The target was the small subunit of a bacterial acetolactate synthase, the regulatory part of an enzyme in branched-chain amino acid synthesis. Its site combined a short, charged helix with nearby strand and loop residues, and the binder was an antibody Fv. All structures and binding effects described here were computed, not measured.

Target sequence: MIQRKLTLVMENKPGALARVVGLFHQRGYNIDSLHVDPIEDFGPFRFIEDELGIKFQVGEVSRLTIRTTVGDKLMRQILRQINKLIEVIAVSDEESTYLKGILRNENLL

Starting Fv: VH: QVQLKQSGPGLVQPSQSLSITCTVSGFSLTSNRIHWVRQSPGKGLEWLGVIRLTGRPSYNTPFTSRLSINKDNSKSQVFFKMNSLQSNDTAIYYCARSPMEEPGVLDYWGQGTLVTVSA VL: DILLTQSPVILSVSPGERVSFSCRASQSVSKYLHWYQQRTNGSPRLLIKYATTLVSGIPSRFSGSGSGTDFTLSINSVESEDIADYYCQQSESYPLTFGAGTKLELK

A model of the two together, with the target as the first chain:
Amino acid sequence: MIQRKLTLVMENKPGALARVVGLFHQRGYNIDSLHVDPIEDFGPFRFIEDELGIKFQVGEVSRLTIRTTVGDKLMRQILRQINKLIEVIAVSDEESTYLKGILRNENLL
Amino acid sequence: QVQLKQSGPGLVQPSQSLSITCTVSGFSLTSNRIHWVRQSPGKGLEWLGVIRLTGRPSYNTPFTSRLSINKDNSKSQVFFKMNSLQSNDTAIYYCARSPMEEPGVLDYWGQGTLVTVSA
Amino acid sequence: DILLTQSPVILSVSPGERVSFSCRASQSVSKYLHWYQQRTNGSPRLLIKYATTLVSGIPSRFSGSGSGTDFTLSINSVESEDIADYYCQQSESYPLTFGAGTKLELK
Repeated sequence: MIQRKLTLVMENKPGALARVVGLFHQRGYNIDSLHVDPIEDFGPFRFIEDELGIKFQVGEVSRLTIRTTVGDKLMRQILRQINKLIEVIAVSDEESTYLKGILRNENLL
Repeated sequence: QVQLKQSGPGLVQPSQSLSITCTVSGFSLTSNRIHWVRQSPGKGLEWLGVIRLTGRPSYNTPFTSRLSINKDNSKSQVFFKMNSLQSNDTAIYYCARSPMEEPGVLDYWGQGTLVTVSA
Repeated sequence: DILLTQSPVILSVSPGERVSFSCRASQSVSKYLHWYQQRTNGSPRLLIKYATTLVSGIPSRFSGSGSGTDFTLSINSVESEDIADYYCQQSESYPLTFGAGTKLELK
């Protein structure tokens, strides 16, 4: 089991963080660390704007960084579950990025 | 190895349509965009459009009414079609790749397709 | 549309000399400016991305600098294989746009 880093882009809406944390709690996933920052430099996230055809404004979205200790199978399950949350625009682990409406099933599990 | 191979006709009559297929290998069209750029003596390098990971295209404004870009992810093919060609459409047409996280960075290019529109 | 103006149109240099290519944008493109080489009968080849980042496999004699509106591509010691046209391209916004190019030739 190795510590994994998840990065989420999510809307700044009431309860959004609690829904993500609640997912971890409800399913028994341990959170090693959690950090939330408003996104003010959208350079690293330009590909999200391009694919979704949107333009983020400062204050609309935050970056959430979660560190958790899980194996590969559970990591993929966490990514799918987080991607279903309505306030989550994108979720990335260290290898893959999943955008709202872009999740592909070319390599079925 | 990343490759983009282009096929399609080189000589086109006025008012006819141009079709070019860009067949890619060494990467997936679900994680890479394909752009189309042409090169002519009169206008140099001119961006024509893009097809995104999702299959959503964008076109440069002058071409919106006569350009169509589509893809088939399972065949690793991107299809470029432009209607109503005129003599000023004579150019070398390229497909080029842009990775998911680097929009608008064109890191690998096809060999080009010379298209001549006769008078 | 963002206009990219390259200067000069032609650069004539002796082998081993340092050469610089200029690209000026009509409005800020931040760091979203990329440089391409095109040899006779060849396709464009990406050299520098994001103004300053050397692409893997490109010789270290190439470098890029600048941000905003003023950008420079440099070759610190020109070799005969560098004879080509050089283009800048911005990806700040659609439509993507290219400069008209600078031709590098040897004296």

Numbering runs sequentially along each chain, without an antibody scheme. Binder residues are marked VH or VL, and unmarked residues belong to the target.

At the start, VH Arg33 formed salt bridges with Asp50 and Glu51 of the helix, and VH Arg52 with Asp50. CDR-H3 lay against Phe47, VL residues gathered around Arg46, and VH Thr54 touched the strand residue Ile102. Each step was compared with the baseline, the best design up to that point.

Step 1 introduced VL Ser91Thr in CDR-L3, and binding was predicted to improve. Both residues hydrogen-bonded to Arg46 through their backbone, while VH Met100 gained packing against Thr97. Threonine's extra methyl group may have steadied the loop, although the local contacts did not explain the gain. The substitution entered the baseline.

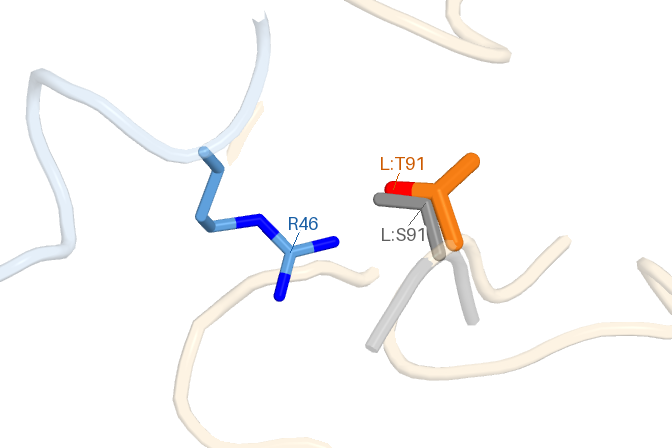
VL Ser91Thr is shown beside Arg46, with the old side chain gray, the new one orange and target residues blue. Only one of the repeated predictions is pictured each time, with dashes for its possible hydrogen bonds; the discussion ignores those that don't recur across predictions.

Step 2 made VH Met100Pro in CDR-H3. Put simply, the binder was predicted to stick much less tightly. Methionine had packed against Phe47 and Thr97, whereas the variant found no reliable binding arrangement. Proline is shorter and restricts the backbone, which this version of the loop apparently could not accommodate. The baseline stood.

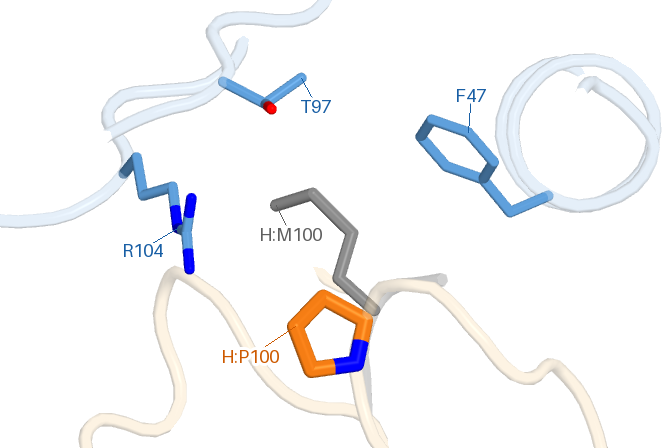
VH Met100Pro is overlaid on the baseline pose near Phe47, Thr97 and Arg104.

The short version for step 3, VH Arg33Trp in CDR-H1, was a prediction of much worse binding. Arginine had paired with both Asp50 and Glu51, and with tryptophan the Fv could not be placed with confidence. A bulky, neutral ring probably suited these carboxylates poorly, and arginine was retained.

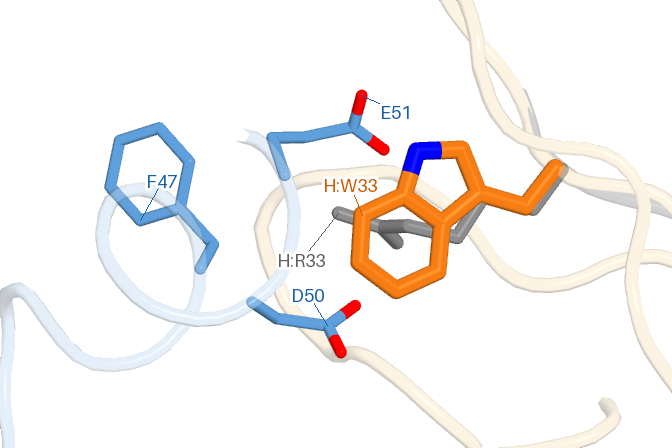
VH Arg33Trp is overlaid on the baseline pose near Phe47, Asp50 and Glu51.

For step 4, VH Ser28Asn, essentially no effect on affinity was expected. Neither small polar residue made steady contact with the target from this CDR-H1 position. With no clear gain, the substitution was dropped.

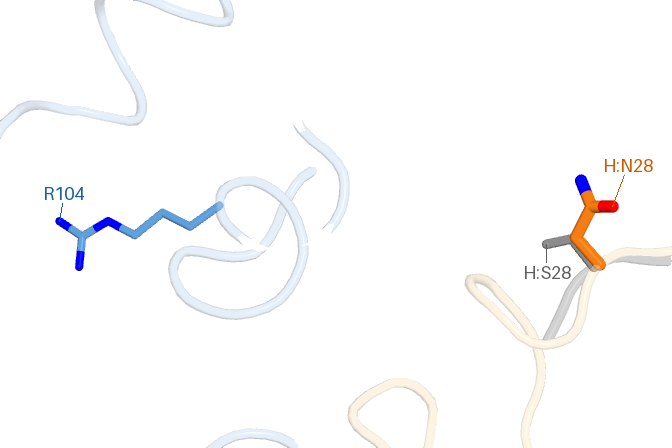
VH Ser28Asn is shown with Arg104.

When step 5 introduced VH Ser31Thr and VH Met100Pro together, predicted binding weakened sharply. VH Ser31, in CDR-H1, had made no lasting contact, and the variant's position on the target was uncertain. The proline had been enough to cause such a loss in step 2, so little was learned about the threonine. Neither was kept.

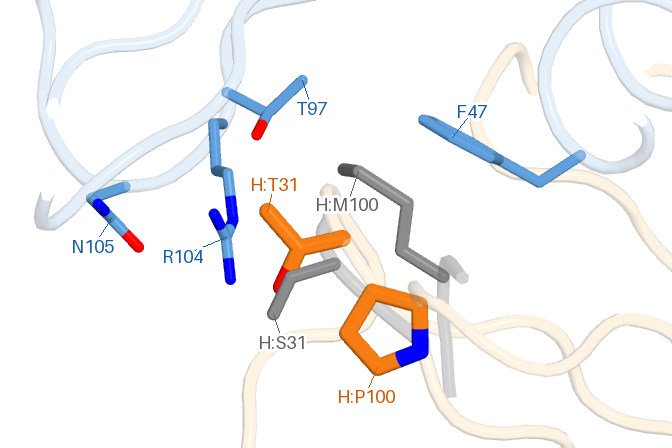
VH Met100Pro and VH Ser31Thr are overlaid on the baseline pose near Phe47, Thr97, Arg104 and Asn105.

Step 6 combined VH Leu53Phe, VH Met100Pro and VL Tyr94Phe, and the modelled binder held on far less tightly. VH Leu53 of CDR-H2 had packed against Glu51 and Ile102, and VL Tyr94 of CDR-L3 had hydrogen-bonded to Asp50. No dependable complex emerged. With the proline again present, the phenylalanines could not be judged separately, and the baseline remained.

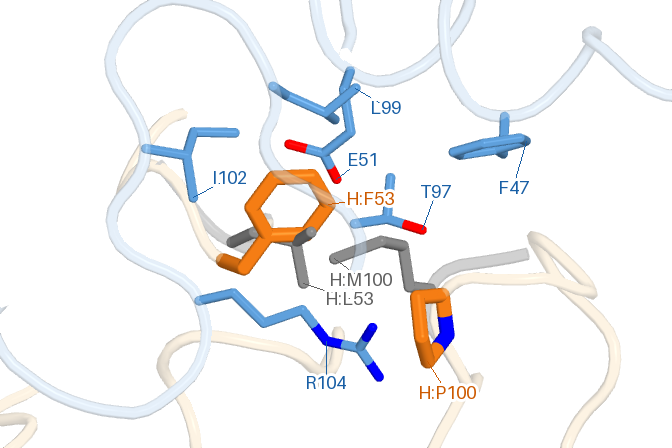
VH Leu53Phe and VH Met100Pro are overlaid on the baseline pose near Phe47, Glu51, Thr97 and Ile102.

In short, step 7, VH Ser31Thr with VL Tyr32Phe, was predicted to bind worse. The CDR-L1 tyrosine had rested against Arg46, but the variant's placement was unreliable. Phenylalanine preserves the ring and VH Ser31 had no steady partner, so the contacts offered no clear explanation. The pair was set aside.

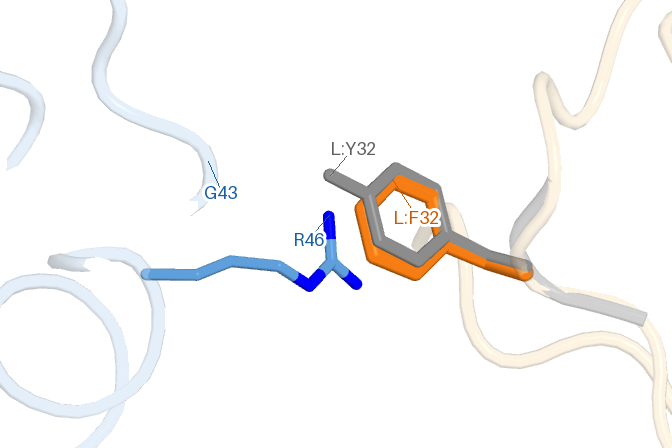
VL Tyr32Phe is shown with Gly43 and Arg46.

Step 8 paired VH Arg33Lys with VH Arg52Lys, and the predicted effect on affinity was detrimental. VH Lys33 kept the salt bridges to Asp50 and Glu51, but VH Lys52 only grazed the helix. The Fv shifted: VH Met100 reached Leu108, while VH Leu53 left Ile102 and VH Arg56 lost its hydrogen bonds to the backbone of Asp50 and Glu51. Charge alone seemed insufficient, perhaps because arginine's broad guanidinium group can bond in more directions. Both arginines stayed.

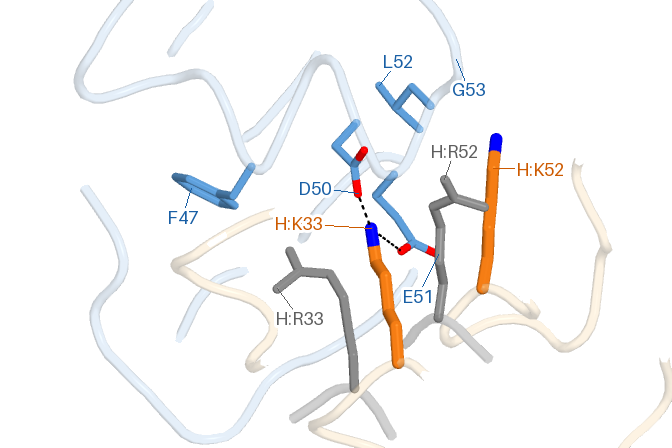
VH Arg33Lys and VH Arg52Lys are shown with Asp50, Glu51 and Gly53.

With VH Leu53Phe, VH Thr54Val and VH Met100Pro introduced in step 9, binding was expected to weaken greatly. The two CDR-H2 residues had covered Glu51 and Ile102 between them, and the variant settled into no convincing arrangement. The proline's earlier effect on this baseline could have masked anything they contributed. Nothing was carried forward.

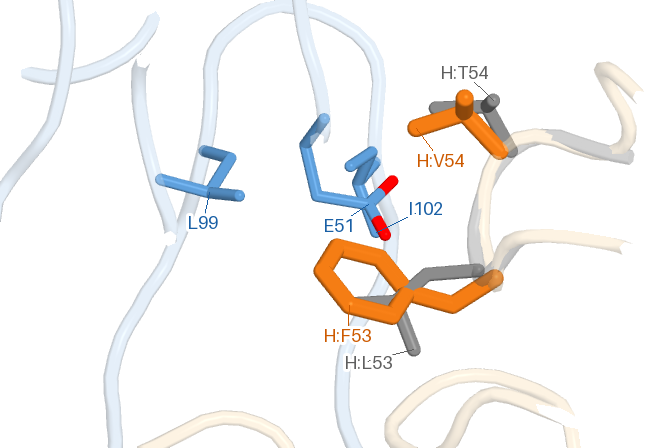
VH Leu53Phe and VH Thr54Val are overlaid on the baseline pose near Glu51, Leu99 and Ile102.

Step 10 made VH Leu53Lys and VL Thr91Gln. In plain terms, the predicted grip became much looser, and no trustworthy complex was obtained. Lysine put a charge where leucine had packed against nonpolar Ile102, and glutamine lengthened a compact residue beside Arg46. Either could have been responsible, and both were discarded.

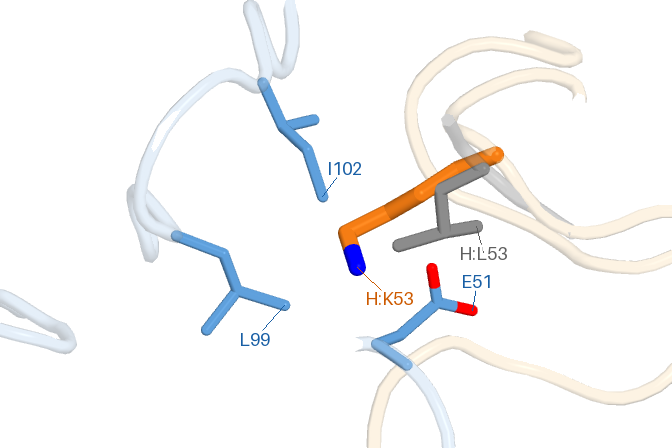
VH Leu53Lys is overlaid on the baseline pose near Glu51, Leu99 and Ile102.

The short version for step 11, VH Arg52Ser, VH Met100Arg and VH Pro103Gly, was far poorer predicted binding. Serine could not replace the salt bridge to Asp50, arginine brought charge beside Phe47, and glycine removed a ring that had packed against Phe47 and Asp50. The complex was too poorly defined to separate these possible causes, and the baseline was unchanged.

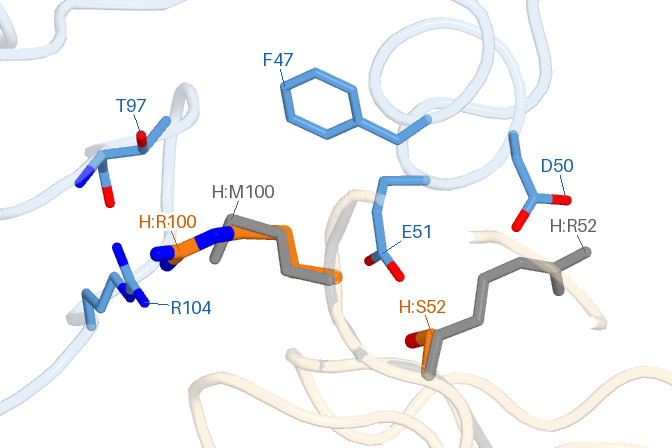
VH Met100Arg and VH Arg52Ser are overlaid on the baseline pose near Phe47, Asp50, Glu51 and Thr97.

For step 12, VH Arg52Lys, VH Arg56Glu and VL Glu92Ser, the computed effect on affinity was strongly detrimental. The two CDR-H2 arginines had bonded to the acidic end of the helix, and VL Glu92 had formed a salt bridge with Arg46. The variant had no credible placement. Poorer charge matching, including a new carboxylate near Asp50 and Glu51, was a plausible cause, and the set was rejected.

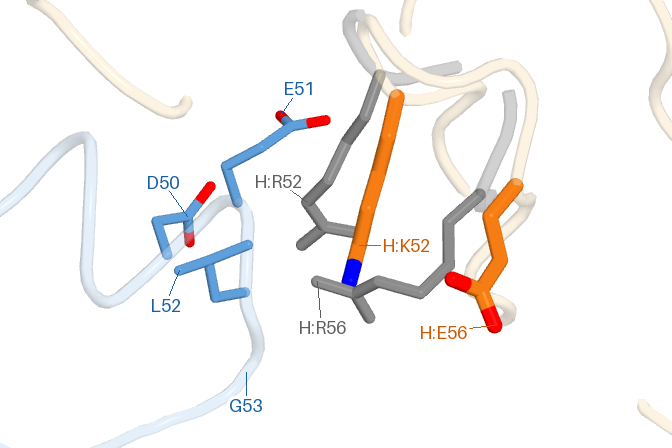
VH Arg52Lys and VH Arg56Glu are shown with Asp50, Glu51, Leu52 and Gly53.

When step 13 introduced VH Leu53Phe, VH Pro57Lys and VH Glu101Leu, predicted binding improved. VH Phe53 packed against Glu51 and Arg104 instead of Glu51 and Ile102, and the backbone of VH Thr30 gained a hydrogen bond to Arg104. VH Leu101 kept the glutamate's contact with Phe47 and added Leu108, a natural match for a nonpolar side chain. VH Lys57, like the proline before it, had no steady partner.

There were losses too: VH Arg33 released Glu51, VH Phe53 lacked the leucine's backbone bond to Glu51, and VH Met100 moved from Phe47 and Thr97 to Arg104 and Leu108. Broader packing may have outweighed them, though no single substitution could be credited. All three joined the baseline.

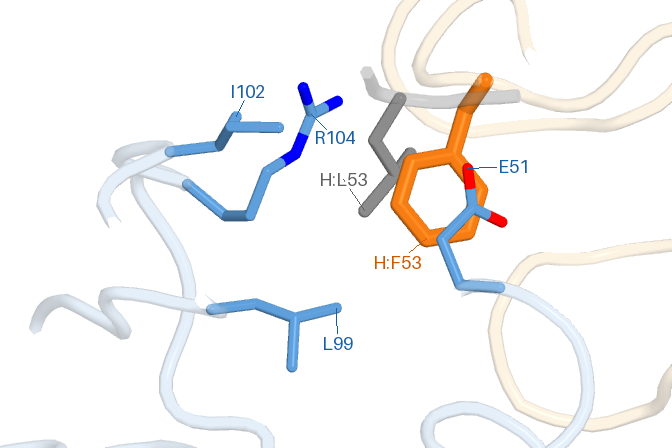
VH Leu53Phe is shown with Glu51, Leu99, Ile102 and Arg104.

Step 14 made VH Thr54Val and VH Met100Pro. Put simply, the binder was predicted to stick more tightly. Valine gave up threonine's side-chain hydrogen bond to Glu51, kept the backbone one and extended its packing to Ile102 and Arg104. Proline touched Leu108 but no longer Arg104. VH Arg33 and VH Phe53 regained their bonds to Glu51, and VH Arg56 packed against Leu52. Both substitutions were adopted.

This design differed from that of step 9 only by VH Lys57 and VH Leu101, so one or both had changed how the other substitutions were received. Possibly, once VH Leu101 covered Phe47, the methionine was no longer needed.

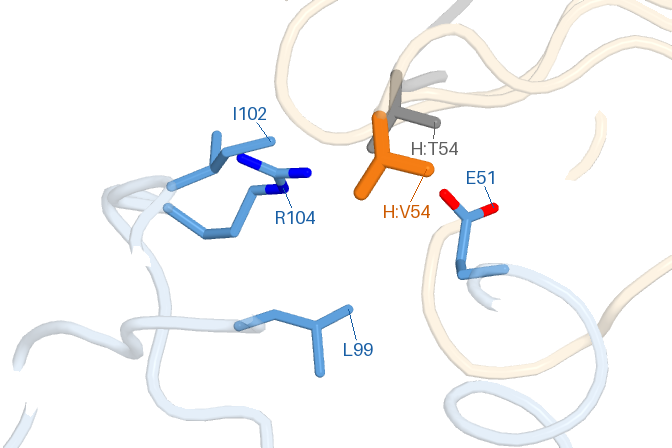
VH Thr54Val is shown with Glu51, Leu99, Ile102 and Arg104.

The short version for step 15, VL Tyr94Phe, was likely no change in modelled binding. Without the hydroxyl, the hydrogen bond to Asp50 disappeared and the ring only brushed that residue; VH Val54 also lost Ile102. The bond seemed dispensable, perhaps because VH arginines already engaged Asp50. Tyrosine remained in the baseline.

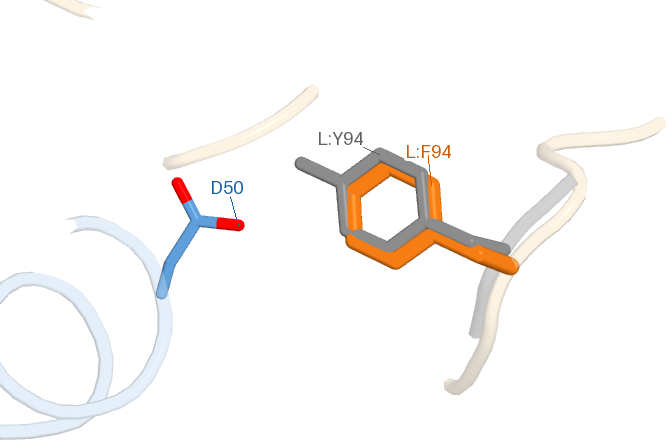
VL Tyr94Phe is shown with Asp50.

Step 16 combined VH Pro100Arg, VH Val105Thr and VL Tyr32Phe, with a severely detrimental effect on predicted affinity. VH Arg100 formed a salt bridge with Glu106 and still touched Leu108, but VH Leu101 lost its own contact with Leu108. VH position 105 stayed clear of the target, and VL Phe32 still packed against Arg46. The new ion pair may have come at the expense of nonpolar packing, though the cause was not isolated. None was kept.

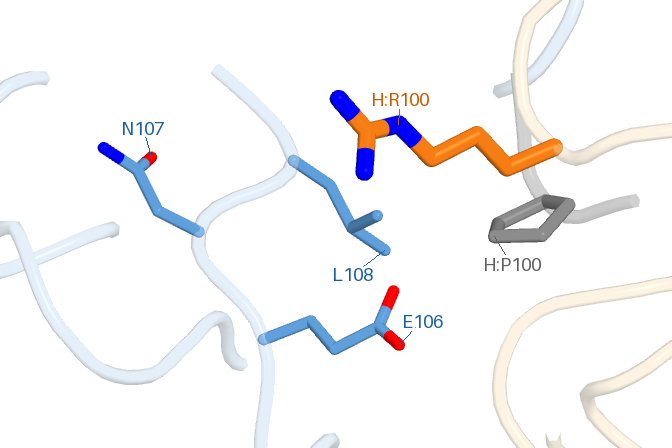
VH Pro100Arg is shown with Glu106, Asn107 and Leu108.

When step 17 introduced VH Ser31Asp, VH Leu101Arg and VL Tyr32Phe, binding was predicted to weaken. Where serine had skimmed Arg104 and Glu106, aspartate put a negative charge close to Glu106. VH Arg101 packed against Leu108 and hydrogen-bonded to its backbone but left Phe47, while VL Phe32 stayed against Arg46. Repulsion and lost packing were both plausible causes, and the baseline held.

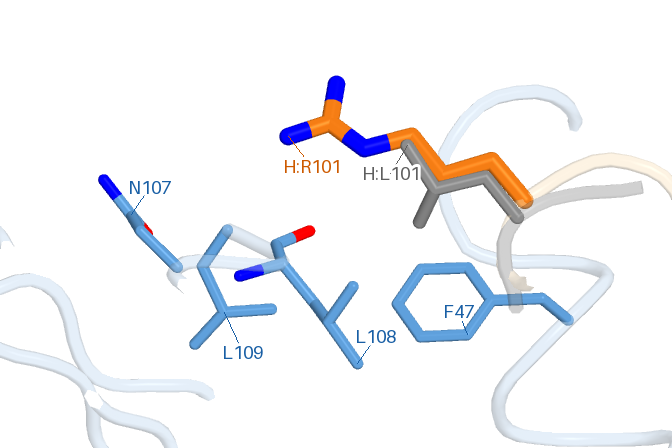
VH Leu101Arg is shown with Phe47, Asn107, Leu108 and Leu109.

Step 18 made VH Phe53Leu, VH Leu101His and VL Tyr94Leu. Simply put, the binder was expected to stick far less tightly, and its placement became uncertain. The substitutions removed an aromatic ring from Glu51, Leu99 and Arg104, set a more polar residue against Phe47 and Leu108, and took the tyrosine away from Asp50. Reduced packing probably contributed, but the individual shares were unknown. All were left out.

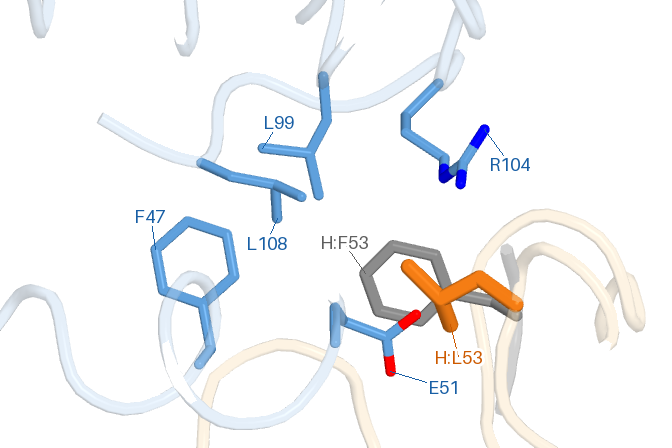
VH Phe53Leu is overlaid on the baseline pose near Glu51, Leu99 and Arg104.

The best design was therefore that of step 14, carrying VL Ser91Thr with VH Leu53Phe, Thr54Val, Pro57Lys, Met100Pro and Glu101Leu. It was predicted to bind far better than the starting Fv, with moderate confidence in the modelled interface.

Final Fv: VH: QVQLKQSGPGLVQPSQSLSITCTVSGFSLTSNRIHWVRQSPGKGLEWLGVIRFVGRKSYNTPFTSRLSINKDNSKSQVFFKMNSLQSNDTAIYYCARSPPLEPGVLDYWGQGTLVTVSA VL: DILLTQSPVILSVSPGERVSFSCRASQSVSKYLHWYQQRTNGSPRLLIKYATTLVSGIPSRFSGSGSGTDFTLSINSVESEDIADYYCQQTESYPLTFGAGTKLELK

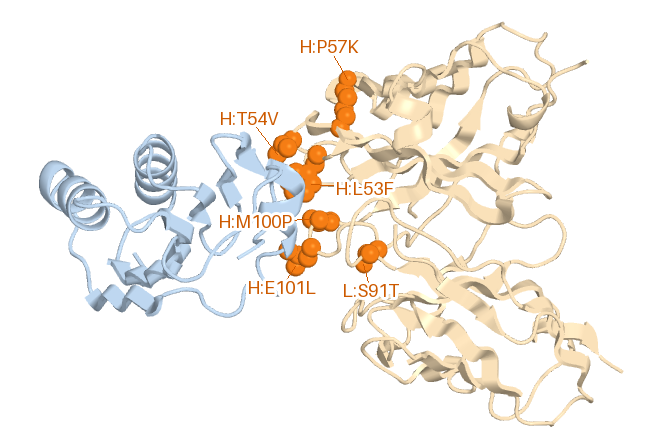
The whole final complex is shown with the target pale blue, the binder pale orange and side chains that differ from the start as orange spheres.

For this target, the predictions favored arginines at VH 33, 52 and 56 to hold Asp50, Glu51 and their backbone. Beside them, they favored nonpolar packing: an aromatic ring at VH 53 against Leu99 and Arg104, valine at VH 54 against Ile102, leucine at VH 101 spanning Phe47 and Leu108, and proline at VH 103 against Phe47 and Asp50. Proline at VH 100 was favored only in a design that already had VH Lys57 and VH Leu101. Arg46 was met by the ring of VL Tyr32 and the backbone of VL Thr91, while the hydroxyl of VL Tyr94 appeared optional.

The predictions argued against replacing the arginines, even with the lysine pair. On the evidence of combined substitutions, they also disfavored acidic residues near Asp50, Glu51 or Glu106, and charged or polar residues at VH 53, 100 and 101, even where these offered a new salt bridge or hydrogen bond.